# Substitutions at a nanobody interface with a KilA-N domain-containing protein

The starting nanobody covered a largely hydrophobic surface where helices meet short strands on its target, a KilA-N DNA-binding domain-containing protein from unclassified Candidatus Omnitrophota.

Target sequence: MLREDKVIEKIIMKDGKLAISAKDLAGLYKVDESTVVGVIEQKENDFPADFAIKDRDGYFLTESGVAIMLSFLNSDYIAQVNIMALRIFRRIRELFSEYDNGLSAKMIELERKIDGSKDMTSKH

Starting binder: DVQLQASGGGSVQAGGSLRLSCVASQNLSRFFIVGWYRQVPGSQRERVALIDVQRIIYAGSVEGRFTISRDNAKNSIYLQMNNLKPEDSAVYYCRASRFVSYWGQGTQVTVSS

The two are predicted to dock like this:
């Protein structure tokens, strides 16, 4: 069963954007990395160039790249992975794209429920 | 667990430049927010520059003079400080956050008239 913490741990910042590596996404989809890379590279797909980032470490899909992936790789399982991933991308963007004051207050409240003492020094 | 090592501070005359560096012990790409803050004795730590998931934010007093950047290949966060003023004198702390915040130990910047 796919867990949110397994998806969350794969999300990173690449070139100022939230992203997930093609390798990690393929792992979540339970397909080979070449399947995901193939979608990006196949010219007939016209995969938007700004929906993926390529560097020395391989391909990384932006939120938009993950969203469009379902148009090319469509199974019930992959659809469930994508829905979870996109919800998590949205939540991260909401939590970390508000101006600093509002985000700090929400983070302090969440960390008090779990272990919130560390965030007290990160106030603006 | 996560350690941030700040460096590059020092003493300069007004109008001078400094470049602060902050090296992370973990892959920098894991952090959603990176930034630089500063503190003078007796005051609260204030935000100087910050990169979040959508934009770069500067304090009004430094906008146009300071530039924050991150270099994931070197696991480093930088602050280029140009046209320094005596009011910029402070201890500068780097920050990196995923769901909790980690702070560097600080580096002193002193700008003399």
């Amino acid at each position: 069963m796919l867990r949110e913490d397994k998806v969350i741990e794969k999300i990173i910042m690449k070139d100022g954007k939230l992203a997930i590596s093609a390798k990690d996404l393929a792992g979540l989809y339970k397909v080979d990395e070449s399947t995901v890379v193939g979608v990006i590279e196949q010219k007939e797909n016209d995969f938007p160039a700004d929906f993926a980032i390529k560097d020395r470490d391989g391909y990384f899909l932006t939120e938009s790249g993950v969203a469009i992936m379902l148009s090319f790789l469509n199974s019930d399982y992959i659809a469930q992975v994508n829905i979870m991933a996109l919800r998590i991308f949205r939540r991260i963007r909401e939590l970390f794209s508000e101006y600093d004051n509002g985000l700090s207050a929400k983070m302090i409240e969440l960390e008090r429920k779990i272990d919130g003492s560390k965030d007290m020094t990160s106030k603006h | 667990d996560v350690q941030l090592q700040a460096s590059g501070g020092g003493s300069v005359q007004a109008g001078g430049s400094l470049r602060l560096s902050c090296v992370a012990s973990q892959n920098l790409s894991r952090f959603f927010i990176v930034g630089w803050y500063r503190q003078v004795p007796g005051s609260q730590r204030e935000r100087v520059a910050l990169i979040d998931v959508q934009r770069i934010i500067y304090a009004g007093s430094v906008e146009g003079r300071f530039t924050i950047s991150r270099d994931n290949a070197k696991n480093s966060i930088y602050l280029q400080m140009n046209n320094l003023k005596p009011e910029d004198s402070a201890v500068y702390y780097c920050r990196a956050s995923r769901f909790v915040s980690y702070w560097g130990q600080g580096t002193q910047v002193t700008v003399s008239s």

All structures and effects on binding described here were computed, not measured in a laboratory. Residues are numbered sequentially along each chain, without an antibody numbering scheme. Each step modified the current lead, the best design up to that point, and was compared with it.

## The binder loops around target Phe96

Step 1 combined I33S, Q54E and S97T. Binder Ile33 had rested on target Phe96 and binder Gln54 on target Ser97, while the binder's own Ser97 had no stable contact. The combination was predicted to be beneficial and became the current lead. In a shifted pose, binder Ser33 and Thr97 both met target Phe96. Binder Glu54 formed a salt bridge with target Arg93, lay against Lys17 and made a backbone hydrogen bond with Gly16. Charge pairing plausibly helped, although no substitution was isolated.

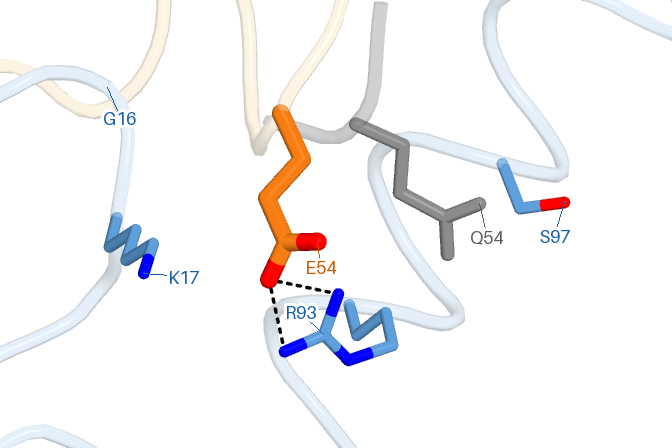
Q54E near target Gly16, Lys17, Arg93 and Ser97, with the old side chain gray, the new one orange and target residues blue. Only one of the repeated predictions is pictured each time, with dashes for its possible hydrogen bonds; a bond that most other predictions lack is treated as absent in the text.

In step 2, F32W enlarged binder Phe32, which sat among target Ile11, Met13, Leu18, Ile92 and Phe96. The predicted effect was neutral, so the lead was unchanged. Tryptophan added target Ile8 and Ile12 and hydrogen-bonded to the Ile11 backbone, but the pose moved and binder Glu54 lost its bond to target Gly16. Gains and losses may have cancelled.

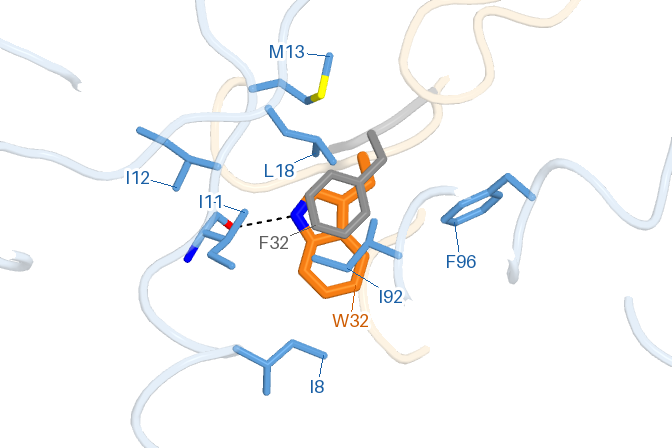
F32W among target Ile8, Ile11, Ile12, Met13, Leu18, Ile92 and Phe96.

Step 3 made D52T, where binder Asp52 lay close to the like-charged target Asp100. This was predicted to be beneficial and was carried forward. Threonine hydrogen-bonded to the backbone of target Phe96, while the binder shifted and its Arg55 and Asn72 lost bonds to the backbones of target Phe96 and Met13, respectively. Relief of charge repulsion was a likely reason for the gain.

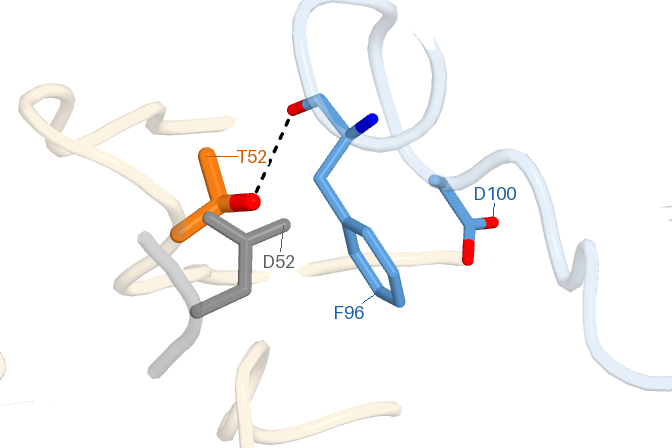
D52T beside target Phe96 and Asp100.

Step 4 brought together S33F, R55K and V100L. Binder Ser33 had touched target Phe96, binder Arg55 had hydrogen-bonded to target Tyr99 and the Ser97 backbone, and binder Val100 had no regular partner. The set was predicted to be strongly deleterious. The new phenylalanine reached target Phe96 and Leu103, but the lysine only grazed Ser97 and the leucine Ile108. Binder Val53 left target Arg93, though binder Asn72 regained its bond. Added bulk or the lost arginine bonds may have been responsible.

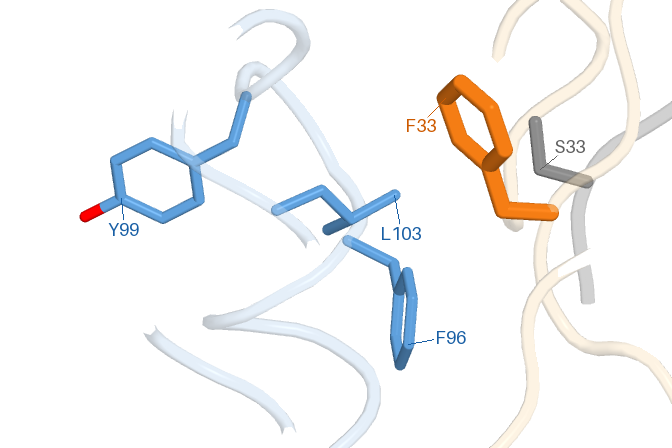
S33F with target Phe96, Tyr99 and Leu103.

F32V, R55L and S101H made up step 5. Binder Phe32 had occupied the hydrophobic patch formed by target Ile11, Ile12, Met13, Leu18, Ile92 and Phe96. Binder Arg55 had bonded to target Ser97 and Tyr99, and binder Ser101 lacked a stable contact. The prediction was strongly deleterious. The variant could not be placed reliably, so blaming lost packing or hydrogen bonds remained conjecture.

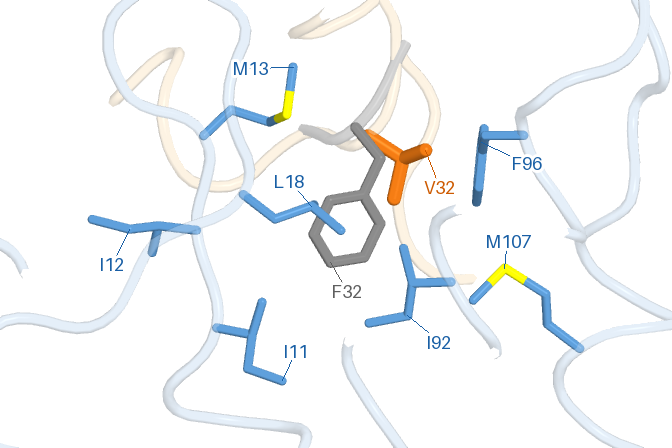
F32V laid onto the earlier design's pose, near target Ile11, Met13, Leu18, Ile92 and Phe96.

Step 6 introduced L50R, I57K and F99I. Binder Leu50 had brushed target Asp100, binder Ile57 had lain on target Tyr99, and binder Phe99 had met target Ile8, Met107 and Glu111. Together they were predicted to be deleterious. In the altered pose, the arginine lay on target Tyr99, the lysine skimmed Asn101, and the isoleucine moved to Ile114 and the Asp115 backbone. Binder Thr52 gained packing against target Phe96, but binder Val53 lost target Arg93. The new contacts apparently did not repay those given up.

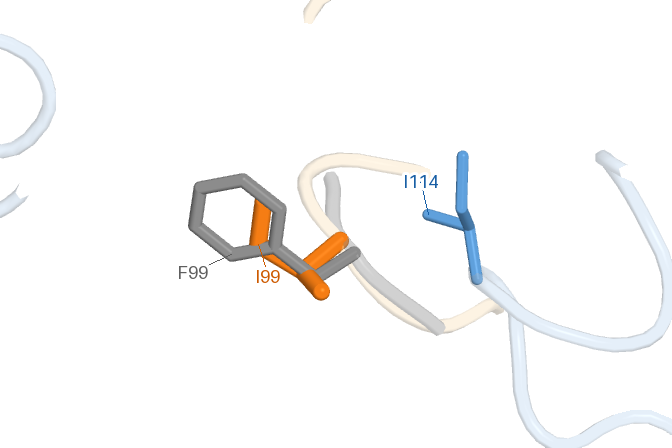
F99I near target Ile114, with the old binder laid onto the new pose.

## The hydrophobic patch and adjoining strands

Step 7 tested V53I alone, at a binder valine that touched target Leu18 and Arg93. The substitution was predicted to be beneficial and entered the current lead. Isoleucine kept those partners and also reached target Met13, Ile92 and Phe96. Its extra carbon probably filled space between strand and helix while preserving valine's branching near the backbone.

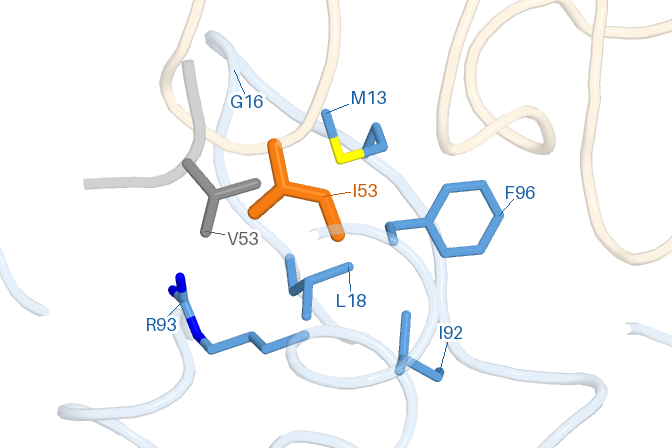
V53I among target Met13, Gly16, Leu18, Ile92, Arg93 and Phe96.

In step 8, F32Y added a hydroxyl to binder Phe32 within the hydrophobic patch. A deleterious effect was predicted. Tyrosine kept the same neighbours and hydrogen-bonded to the backbone of target Ile11, but binder Ile53 lost target Met13. The bond may not have covered the cost of fitting a polar group into nonpolar surroundings.

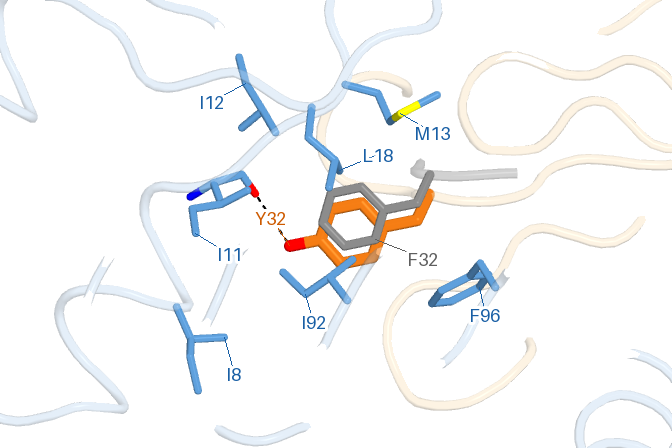
F32Y with target Ile8, Ile11, Ile12, Met13, Leu18, Ile92 and Phe96.

Step 9 joined I53L, R95Y and F99I. Binder Ile53 had spanned the patch and target Arg93, binder Arg95 had lain against and hydrogen-bonded to target Tyr99, and binder Phe99 now touched target Ile8 and Ile92. This variant was predicted to be strongly deleterious. The pose moved, the leucine missed target Ile92, and neither the tyrosine nor the isoleucine held a contact, although binder Arg55 bonded to the target Ser97 backbone. Any of these losses could have contributed.

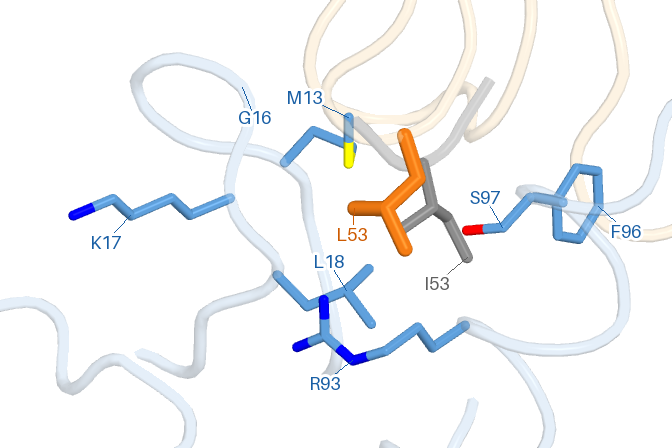
I53L near target Met13, Leu18, Arg93, Phe96 and Ser97.

Step 10, E54F, replaced the binder glutamate that engaged target Gly16, Lys17 and Arg93. It was predicted to be strongly deleterious. The binder shifted, and the ring settled against target Arg93, Phe96 and Ser97 with neither the salt bridge nor the backbone bond. Nonpolar contact seemed a poor replacement for polar interactions beside these basic residues.

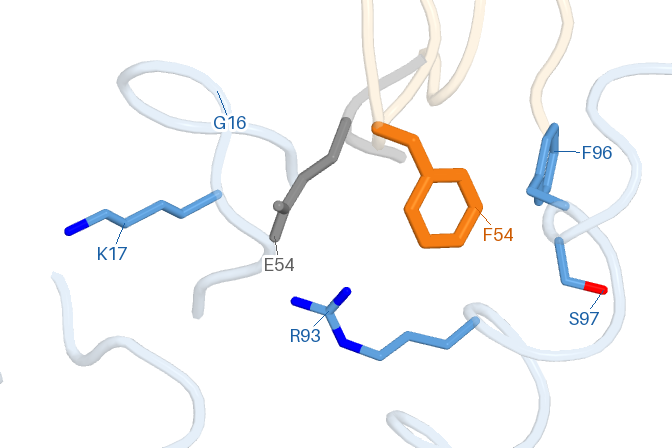
E54F with target Gly16, Lys17, Arg93, Phe96 and Ser97.

With F32M, step 11 exchanged the binder's ring in the hydrophobic patch for a flexible chain. The computed effect was strongly deleterious. Methionine retained every target partner except Ile12, so the contacts alone hardly explained so large a penalty. A rigid, flat ring may have filled the site better.

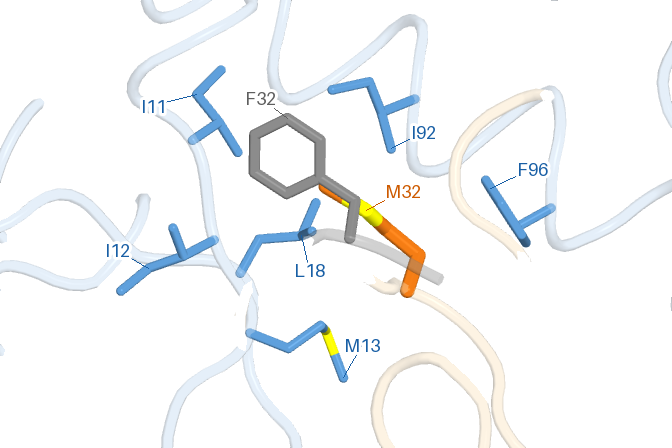
F32M among target Ile11, Ile12, Met13, Leu18, Ile92 and Phe96.

Step 12 applied F32L to the same binder residue in the patch. Leucine was predicted to be strongly deleterious, and no dependable pose emerged. As with methionine, hydrophobicity without an aromatic ring appeared insufficient.

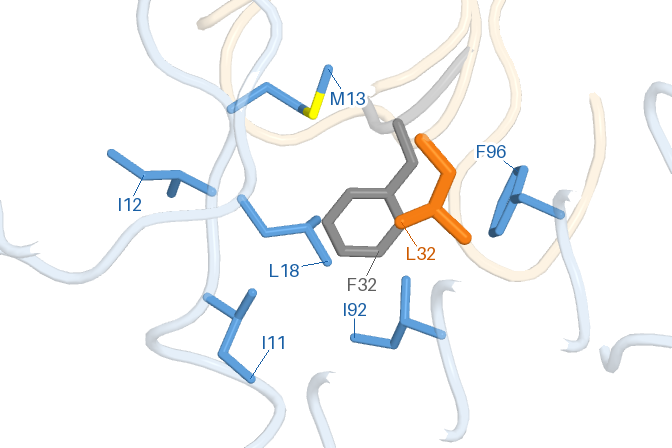
F32L laid onto the earlier design's pose, among target Ile11, Ile12, Met13, Leu18, Ile92 and Phe96.

In step 13, S29F altered binder Ser29, whose backbone hydrogen-bonded to that of target Met13. The change was predicted to be strongly deleterious. The binder's placement was too uncertain for contacts to explain why.

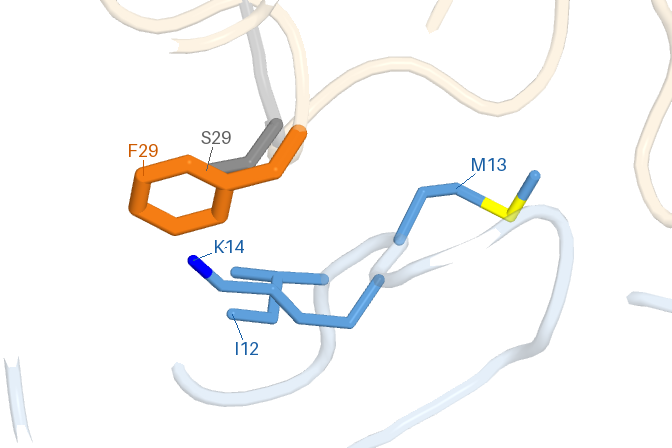
S29F laid onto the earlier design's pose, beside target Ile12, Met13 and Lys14.

Step 14 repeated F32W, with binder Phe32 now sharing the patch with Ile53 in a lead that also carried Thr52. This time it was predicted to be strongly deleterious. Tryptophan again reached target Ile8 and bonded to the Ile11 backbone, but it lost Ile12, the pose shifted, and binder Ile53 parted from target Met13. The more fully packed interface may have had less room for the larger ring than in step 2.

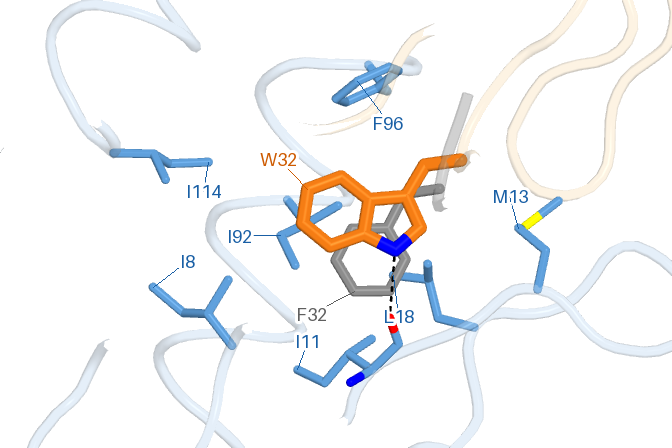
F32W near target Ile8, Ile11, Met13, Leu18, Ile92, Phe96 and Ile114.

## The polar rim

Step 15 combined S29E, T52D and E54S. Binder Ser29 had bonded to the target Met13 backbone, binder Thr52 now hydrogen-bonded to target Asp100, and binder Glu54 had paired with target Arg93. The result was predicted to be strongly deleterious. In a changed pose, binder Glu29 kept the backbone bond and formed a salt bridge with target Lys14, but approached target Asp55. Binder Asp52 made only glancing contacts, and binder Ser54 kept just the bond to target Gly16. The losses at positions 52 and 54 were consistent with steps 3 and 10, though their shares could not be separated.

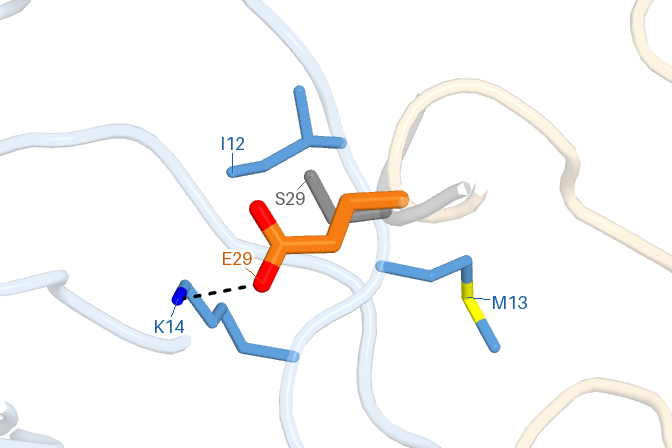
S29E beside target Ile12, Met13 and Lys14.

Step 16 replaced binder arginines through R30K, R95E and R98K. Arg30 had hydrogen-bonded to the target Glu9 backbone, Arg95 to target Tyr99, and Arg98 to the backbones of target Ile8 and Ile11. The prediction was deleterious. All these bonds disappeared as the pose moved, leaving the lysines in faint contact and the glutamate without a steady partner. Lysine preserves charge but may have lacked the reach and bonding geometry of arginine.

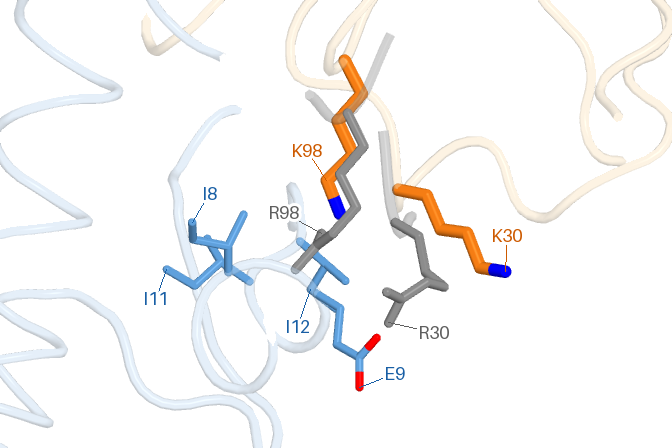
R98K and R30K with target Ile8, Glu9, Ile11 and Ile12.

Step 17 made R55K alone, where binder Arg55 by now only brushed target Phe96, Ser97 and Asp100. It was predicted to be neutral and was not retained. Lysine had no stable contact, but there was probably little to lose. This did not settle its role in step 4, when the arginine still made hydrogen bonds.

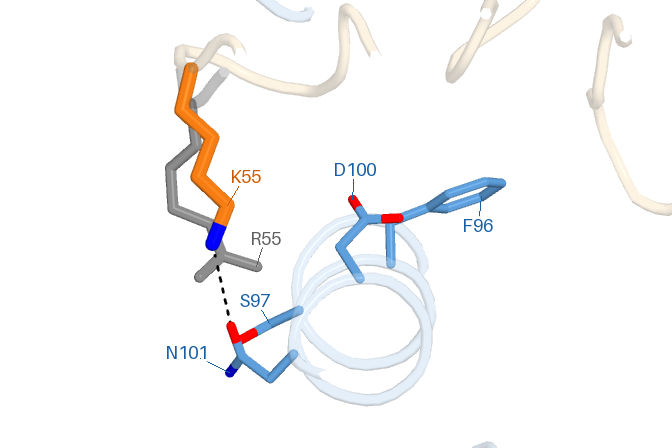
R55K near target Phe96, Ser97, Asp100 and Asn101.

Step 18 introduced S29W, E54N and V100E. Binder Ser29 had bonded to the target Met13 backbone, binder Glu54 had engaged target Gly16, Lys17 and Arg93, and binder Val100 had no consistent partner. The combination was predicted to be deleterious. After a shift in pose, the tryptophan kept the backbone bond and lay on target Ile12, so bulk alone seemed unlikely to explain step 13. The asparagine retained only the bond to target Gly16, and the new glutamate found no partner. Losing the salt bridge was a plausible cause.

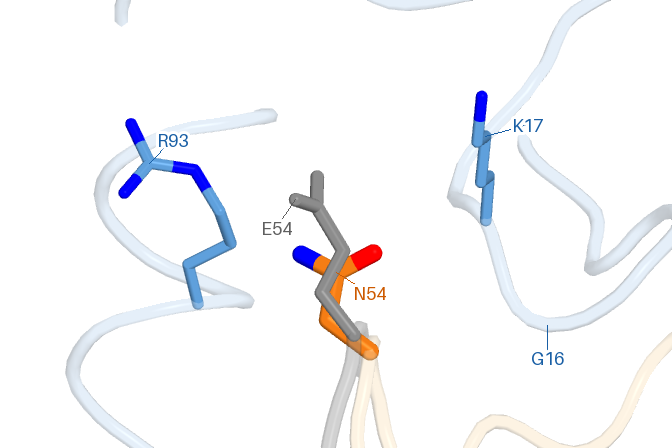
E54N with target Gly16, Lys17 and Arg93.

## The interface as a whole

The best design was the lead from step 7, carrying I33S, D52T, V53I, Q54E and S97T. Together these were predicted to be strongly beneficial relative to the start, and the interface was modelled with confidence.

Final binder: DVQLQASGGGSVQAGGSLRLSCVASQNLSRFFSVGWYRQVPGSQRERVALITIERIIYAGSVEGRFTISRDNAKNSIYLQMNNLKPEDSAVYYCRATRFVSYWGQGTQVTVSS

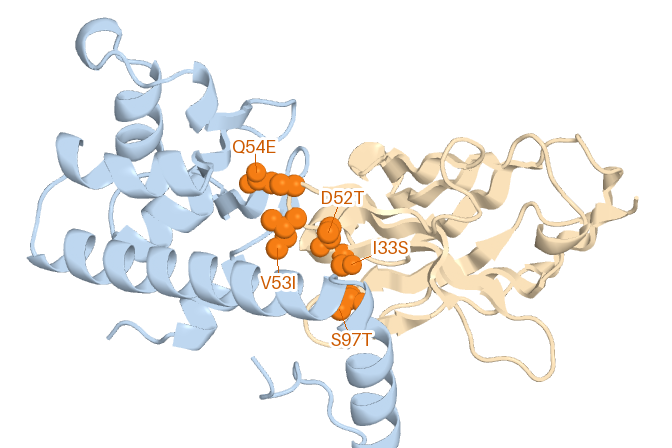
The whole final complex, with the target pale blue, the binder pale orange and side chains that differ from the start as orange spheres.

The predictions favored a closely fitted hydrophobic centre, with binder Phe32 and Ile53 sharing target Met13, Leu18, Ile92 and Phe96. Phenylalanine suited position 32 best: nonaromatic replacements were heavily penalized, tyrosine less so, and tryptophan was tolerated only in an earlier lead. Around this centre, they favored glutamate at binder position 54, facing target Arg93, and uncharged threonine at 52, beside target Asp100.

Other preferences rested on less direct evidence. The small binder residues Ser33 and Thr97 lay against target Phe96, binder Arg30, Arg95 and Arg98 supplied hydrogen bonds, and binder Phe99 covered target Ile8 and Ile92, but these positions were changed only in combinations. No variant replacing binder Ser29 matched the lead, whereas position 55 tolerated lysine once its contacts were marginal. Overall, the predictions argued against phenylalanine at binder position 29, an acid beside target Asp100, loss of the salt bridge to target Arg93, and any reshaping of the ring in the hydrophobic patch.